A minibinder against a SPOR domain-containing protein from Nocardioidaceae

Target sequence, possibly a single domain of the protein: MRILSHLDETDSVTADEGRPEGYIEPITAWCVEYVDPREPEVGSHQVGTFTTETEAEKLRRRLVAEGFFAELHINLIPVHTRVEDWEWDR

Starting binder, 91 residues: GEIRFRSDLGEISARRPEKPLSRGMRKAYIYARDADGDEFLLLRVNAARTLDGTIATLVNVLRPAARRSPDYPAIMAAGERLAAEFAAELQ

Backbone model:
């Protein structure tokens, strides 16, 4: 049972209570990103997203060697299998 | 541990999001606040549990000019300390 704030005075949810049935841990995605130095307020742009650090670093190094115009960095992003799992983690 | 100290870029501090992106991930941002009160994002600190069950940590420099600061070693050390704290939380 997810938290229903109007049901019960003892309806405080611990870390595992309310967890969706069949919860699937999210996969950590490794995203190669950059910020355009001319427009830093726009934020990061995604170049490629991978399931491993090795592949993300491979792309980052390749783009650096090819003279990519901005500094590249790697971000970690969760990838959920189901909406219910995403809702529980928020 | 709280991160707060003075640098040539301004007062350095860390900010965690109010809600995590997932239970197996930690993230924080390190800012400098200059004398005019303007904040500048310098570093992003990430930690996460990976597919093979290990814990990864990253400290990214998001403002390249920060690398030229005489206080850059201290700023990076703060980011690395926060990454280690995140890794311990995820154990």
């Amino acid at each position: 049972m997810r938290i229903l704030s109007h049901l019960d005075e003892t309806d405080s949810v611990t870390a595992d209570e309310g967890r969706p049935e069949g919860y699937i841990e999210p996969i950590t995605a490794w995203c190669v990103e950059y910020v355009d130095p001319r427009e830093p307020e726009v934020g990061s742009h995604q170049v490629g997203t991978f399931t491993t650090e090795t592949e993300a670093e491979k792309l980052r190094r390749r783009l650096v060697a090819e003279g990519f115009f901005a500094e590249l960095h790697i971000n970690l992003i969760p990838v959920h299998t189901r909406v219910e799992d995403w809702e529980w983690d928020r | 541990g709280e991160i707060r100290f003075r640098s040539d870029l301004g007062e350095i501090s860390a900010r965690r999001p109010e809600k995590p992106l997932s239970r197996g991930m930690r993230k924080a941002y390190i800012y400098a606040r200059d004398a005019d009160g303007d904040e500048f994002l310098l570093l992003r600190v990430n930690a996460a549990r990976t597919l093979d069950g290990t814990i990864a940590t990253l400290v990214n420099v998001l403002r390249p000019a920060a690398r030229r600061s005489p206080d850059y070693p201290a700023i990076m050390a703060a980011g690395e300390r926060l990454a280690a704290e995140f890794a311990a939380e995820l154990q």

The starting site centers on the target strand running from His73 to Pro78. Around it lie target Trp30, the acidic Glu33 and Glu71, and a loop bearing Trp88, Asp89 and Arg90. All structures here are computed, and every statement about binding is a prediction drawn from them, not a measurement. Mutations always refer to the binder, and each variant is built on the running best, initially the starting design.

One would expect the p.Leu58Pro variant to bind the target more weakly than the running best. Binder Leu58 sits in a loop against target Ile74 and Leu76. Proline shortens that hydrophobic reach and constrains the backbone, but the variant has no reliable pose to show why it fares poorly in this setting.

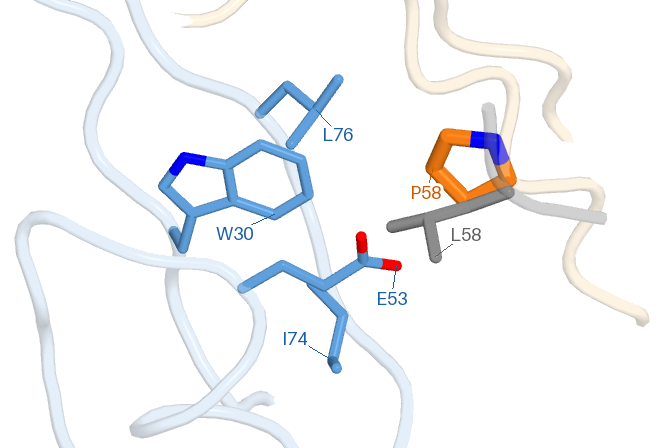
p.Leu58Pro, with the old side chain in gray, the new one in orange, and target Trp30, Glu53, Ile74 and Leu76 in blue. Throughout, dashed lines are the polar contacts of just the one model drawn; some don't hold up in repeat predictions, and the text doesn't count them.

According to the structural model, p.Ser22Phe decreases binding to the target. The small loop serine rests against target Pro78 and Asp89. A phenyl ring may be too bulky there, although the model cannot place this variant with confidence.

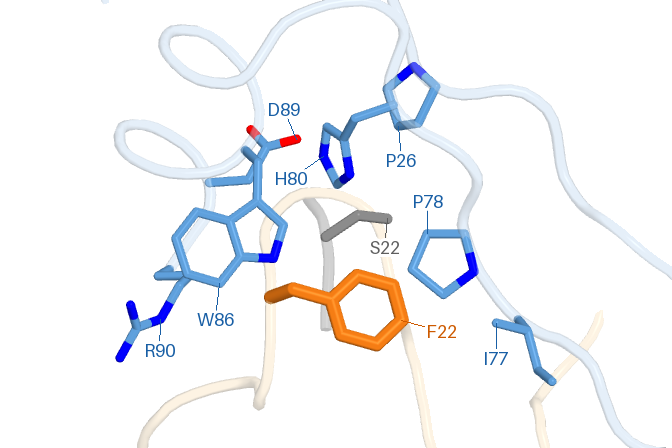
p.Ser22Phe laid onto the earlier pose, near target Pro26, Pro78 and Asp89.

Carrying p.Met25Leu and p.Leu62Ala, the modeled complex appears less stable than the running best. Both are loop positions: binder Met25 covers target Leu76, Ile77 and Pro78, and binder Leu62 leans on target His73. Shorter side chains could bury less surface, but no dependable pose emerges and the effects cannot be separated.

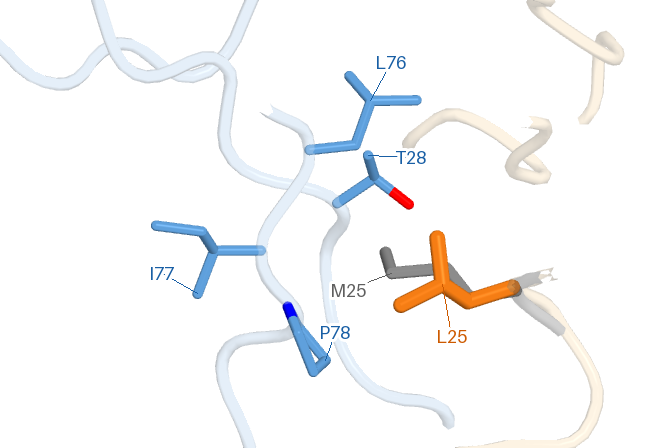
p.Met25Leu laid onto the earlier pose, with target Thr28, Leu76, Ile77 and Pro78.

With p.Leu21Gly and p.Arg23Ala, one would expect weaker binding. In the binder's loop, Leu21 touches target Pro78, while Arg23 forms a salt bridge with target Asp89 and a hydrogen bond to the backbone of target Trp88. Glycine and alanine lack the side chains for these interactions, which may explain the result, though the variant's placement is uncertain.

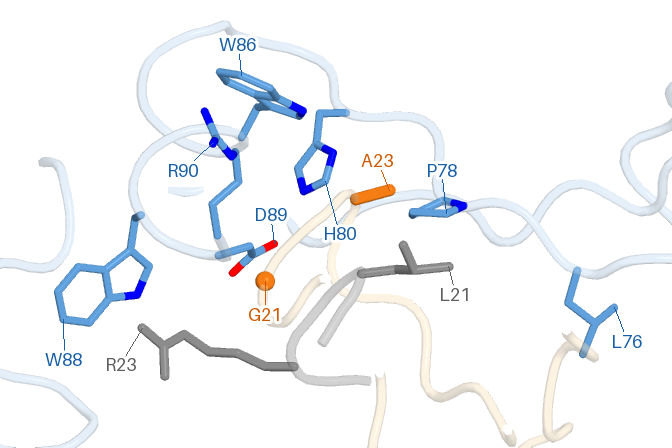
p.Leu21Gly and p.Arg23Ala laid onto the earlier pose, near target Pro78, Trp88 and Asp89.

According to the model, p.Met25Pro together with p.Lys27Gln decreases binding. The pair alters both the hydrophobic contact with target Leu76 to Pro78 and the strand lysine that hydrogen-bonds to target Asn75. Either could matter, and there is no trustworthy pose to decide between them. The starting design remains the running best.

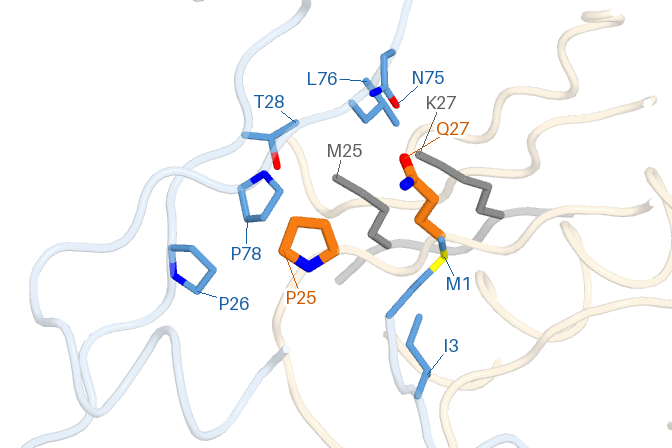
p.Met25Pro and p.Lys27Gln, with target Thr28, Asn75, Leu76 and Pro78.

Carrying p.Lys19Arg and p.Met25Leu, the modeled complex appears more stable, and this becomes the running best. Binder Leu25 keeps methionine's contacts with target Leu76, Ile77 and Pro78, a nonpolar patch suited to leucine. Binder loop residue 19 stops packing against target Arg90 but stays near its like charge. These contacts do not clearly explain the gain, though they show that leucine can be accommodated at position 25.

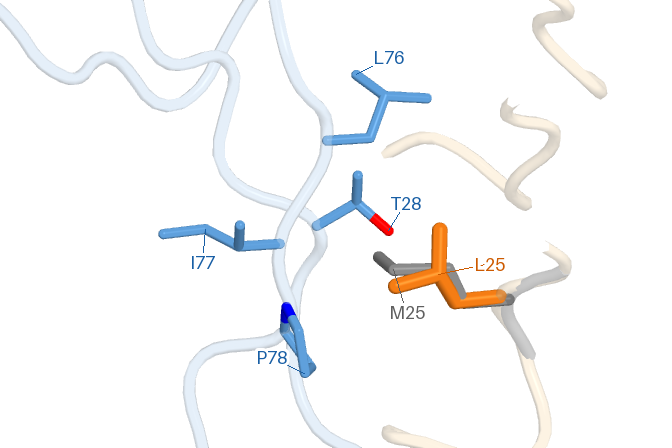
p.Met25Leu beside target Thr28, Leu76, Ile77 and Pro78.

One would expect the variant with p.Ala56Arg and p.Val61Asp to bind more tightly, and both strand mutations are carried forward. Binder Arg56 keeps alanine's contact with target Trp30 and reaches target Glu53 to form a salt bridge. Where valine only grazes target Glu71 and His73, binder Asp61 makes a backbone hydrogen bond to that histidine. The pose also shifts: binder Arg19 moves from target Arg90 to the target's own Arg19, and binder Arg23 loses its hydrogen bond to target Trp88. The new polar pairings plausibly help, but neither mutation is tested alone.

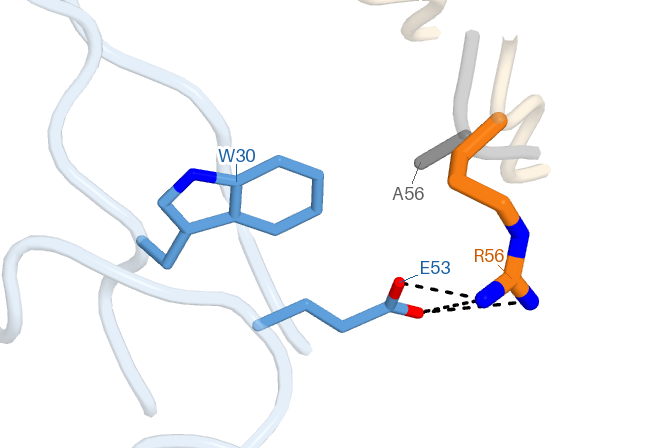
p.Ala56Arg with target Trp30 and Glu53.

According to the structural model, p.Thr50Leu leaves binding essentially unaffected. Either side chain at this strand position lies against target Trp30, so extra hydrophobicity seems to add little. Threonine stays.

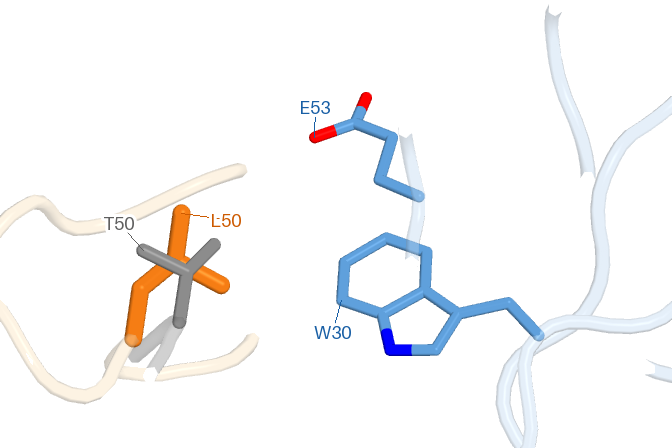
p.Thr50Leu with target Trp30 and Glu53.

Carrying p.Leu58Pro, the modeled complex appears far more stable than the running best, and the proline is kept. It retains contact with target Leu76 and gives up target Ile74. Elsewhere, binder Tyr29 settles against target Asp89 and binder Arg44 gains a hydrogen bond to target His73, although binder Asp61 approaches the like charge of target Glu71. This same mutation is predicted to weaken the starting design, so a stiffer loop may be useful only with the intervening mutations and the shifted pose.

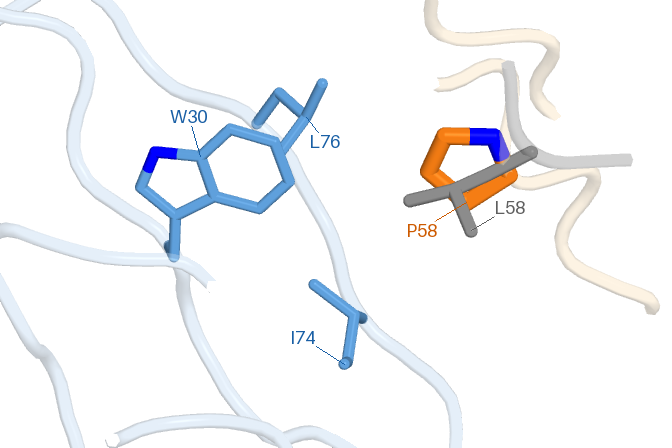
p.Leu58Pro with target Trp30, Ile74 and Leu76.

One would expect the p.Leu21Val variant to bind about as tightly as the running best. Valine still meets target Pro78, loses leucine's contact with target Asp89, and makes a backbone hydrogen bond to target Arg19. The exchange looks roughly even, and leucine is retained.

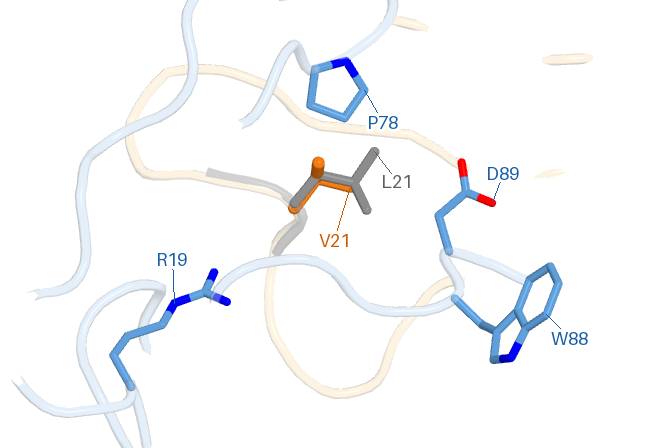
p.Leu21Val with target Arg19, Pro78, Trp88 and Asp89.

According to the model, p.Arg19Leu with p.Tyr29Phe greatly decreases binding. In the running best, binder Arg19 hydrogen-bonds to the backbone of target Glu17 and Gly18 and forms a salt bridge with target Glu87. Binder Tyr29, on a strand, lies against target Asp89 and Arg90 and hydrogen-bonds to the aspartate. In the variant the pose shifts, leucine merely touches target Arg90, and phenylalanine, lacking the hydroxyl, holds no lasting contact. Losing these polar anchors is the likely cause, though their shares are unknown.

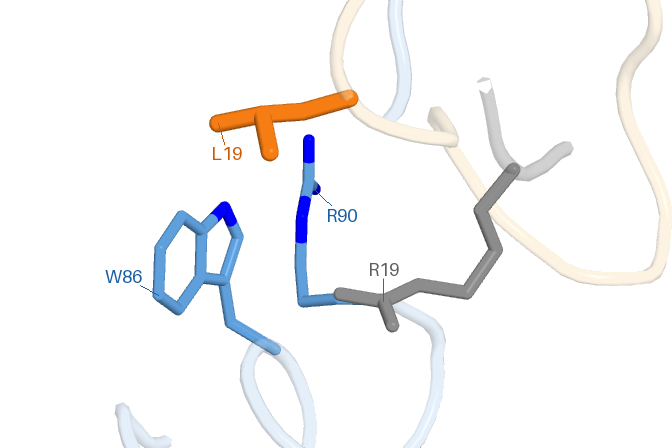
p.Arg19Leu with target Trp86 and Arg90, the old binder laid onto the new pose.

Carrying p.Leu25Tyr and p.Tyr29Glu, the modeled complex appears far less stable. Binder Tyr25 finds hydrogen bonds to target Ile27 and Thr28 but leaves target Leu76. Binder Glu29 makes no persistent contact, perhaps because target Asp89 repels it. The pose moves and binder Pro17 also parts from that aspartate, so the new hydrogen bonds apparently fail to cover the losses.

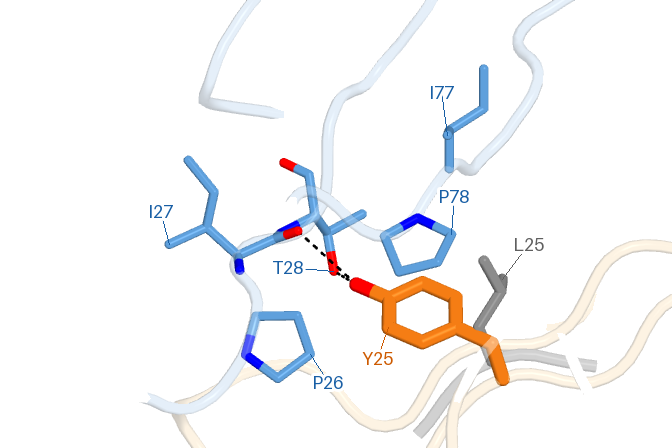
p.Leu25Tyr with target Ile27, Thr28, Ile77 and Pro78, the old binder laid onto the new pose.

One would expect the p.Leu51Glu variant to bind more tightly, and it becomes the running best. By this stage the loop leucine has no consistent partner, whereas glutamate rests on target Thr52 and hydrogen-bonds to target Thr54. A polar side chain seems better matched to these hydroxyl-bearing residues. Changes elsewhere may contribute: binder Arg15, Arg23 and Gly24 gain contacts with target Arg90, Asp16 and Glu25, respectively, while binder Pro58 leaves target Leu76 and binder Arg44 loses its bond to target His73.

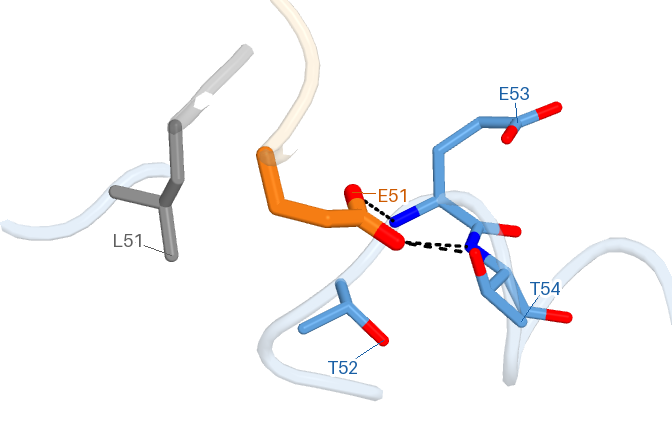
p.Leu51Glu with target Thr52, Glu53 and Thr54.

According to the structural model, p.Arg19Asn with p.Pro58Met sharply decreases binding. Methionine touches target Leu76 as well as proline's current partner, target Ile74. The short, neutral asparagine, however, only rests against target Arg90, and the bonds to target Glu17, Gly18 and Glu87 disappear. This again suggests that binder Arg19 matters, although removing the proline may also be costly.

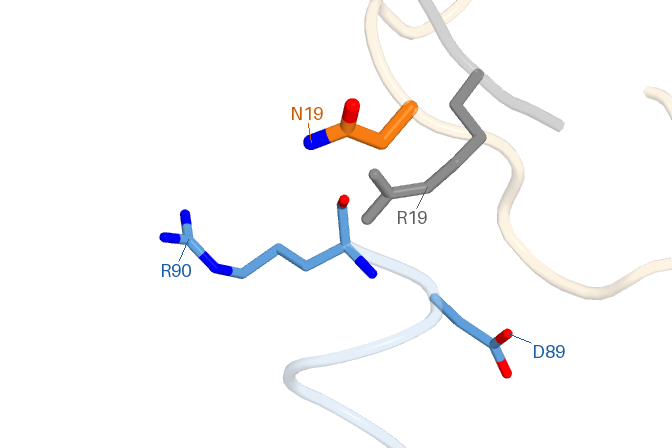
p.Arg19Asn with target Asp89 and Arg90, the old binder laid onto the new pose.

Carrying p.Ser22Asn, the modeled complex appears less stable. Binder Ser22 now hydrogen-bonds to target Glu25 and touches target Pro26. Asparagine contacts both without making the hydrogen bond, and neighboring binder Arg23 stops packing against target Asp16. As with phenylalanine earlier, a larger residue seems to fit this loop less well.

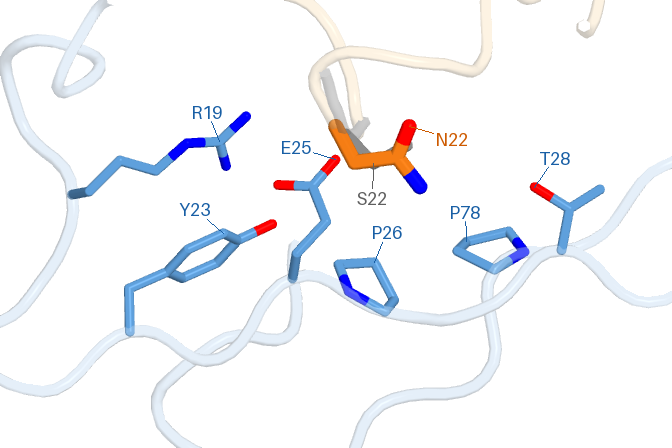
p.Ser22Asn with target Tyr23, Glu25, Pro26 and Pro78.

One would expect the variant with p.Lys27Trp and p.Tyr29Asp to bind far more weakly. Binder Lys27 hydrogen-bonds to target Asn75 and the backbone of target Leu76, and binder Tyr29 to target Asp89 and Arg90. Tryptophan puts a bulky ring in place of a flexible amine, and aspartate could bring negative charge near target Asp89. Both explanations are tentative, since the model finds no convincing pose.

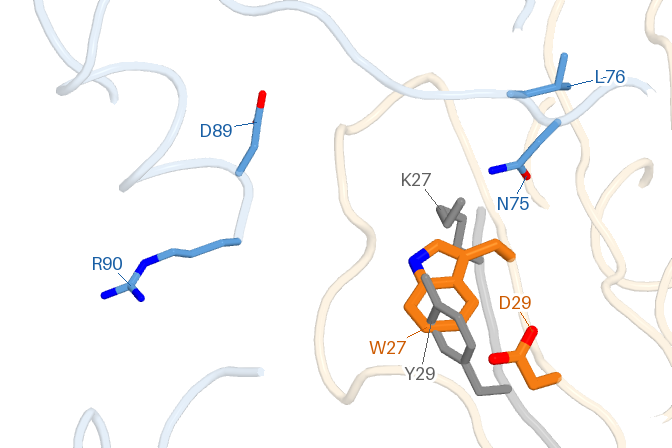
p.Lys27Trp and p.Tyr29Asp with target Asn75, Leu76, Asp89 and Arg90.

The best design overall carries p.Lys19Arg, p.Met25Leu, p.Leu51Glu, p.Ala56Arg, p.Leu58Pro and p.Val61Asp. It is predicted to bind far better than the starting design, through a confidently modeled interface.

Final binder: GEIRFRSDLGEISARRPERPLSRGLRKAYIYARDADGDEFLLLRVNAARTEDGTIRTPVNDLRPAARRSPDYPAIMAAGERLAAEFAAELQ

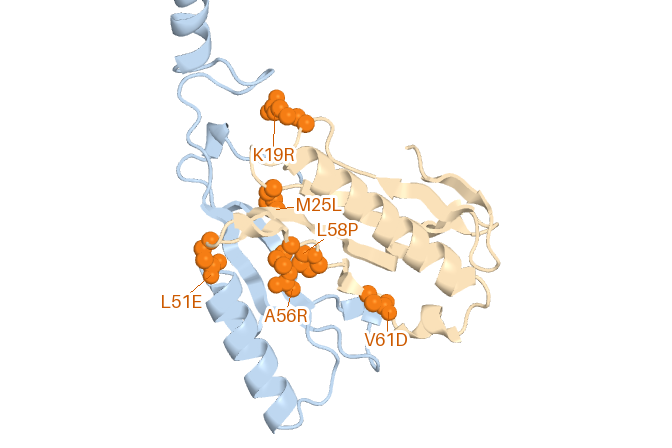
The final complex, with the target in pale blue, the binder in pale orange, and side chains that differ from the start as orange spheres.

Along the target strand from His73 to Pro78, the predictions favor moderately sized nonpolar binder residues: leucine or valine at 21, leucine at 25 and, in the later setting, proline at 58. Beside them, binder Lys27, Arg44, Asn46, Asn60 and the backbone of Asp61 supply hydrogen bonds. Target Trp30 accepts either threonine or leucine at binder position 50.

Around that center, the predictions favor matched polar groups. Binder Arg19 reaches target Glu87 and the loop backbone nearby, binder Arg56 pairs with target Glu53, and binder Arg23, Arg44 and Arg67 pair with target Asp16, Glu33 and Glu71. The favored design also has tyrosine at 29 for target Asp89 and Arg90, a small serine at 22 for target Glu25, and glutamate at 51 for target Thr54. The predictions argue against enlarging binder Ser22. They also disfavor replacing binder Arg19, Lys27 or Tyr29, trimming positions 21 and 23 together, or putting proline or tyrosine at 25, although that evidence comes entirely from paired mutations.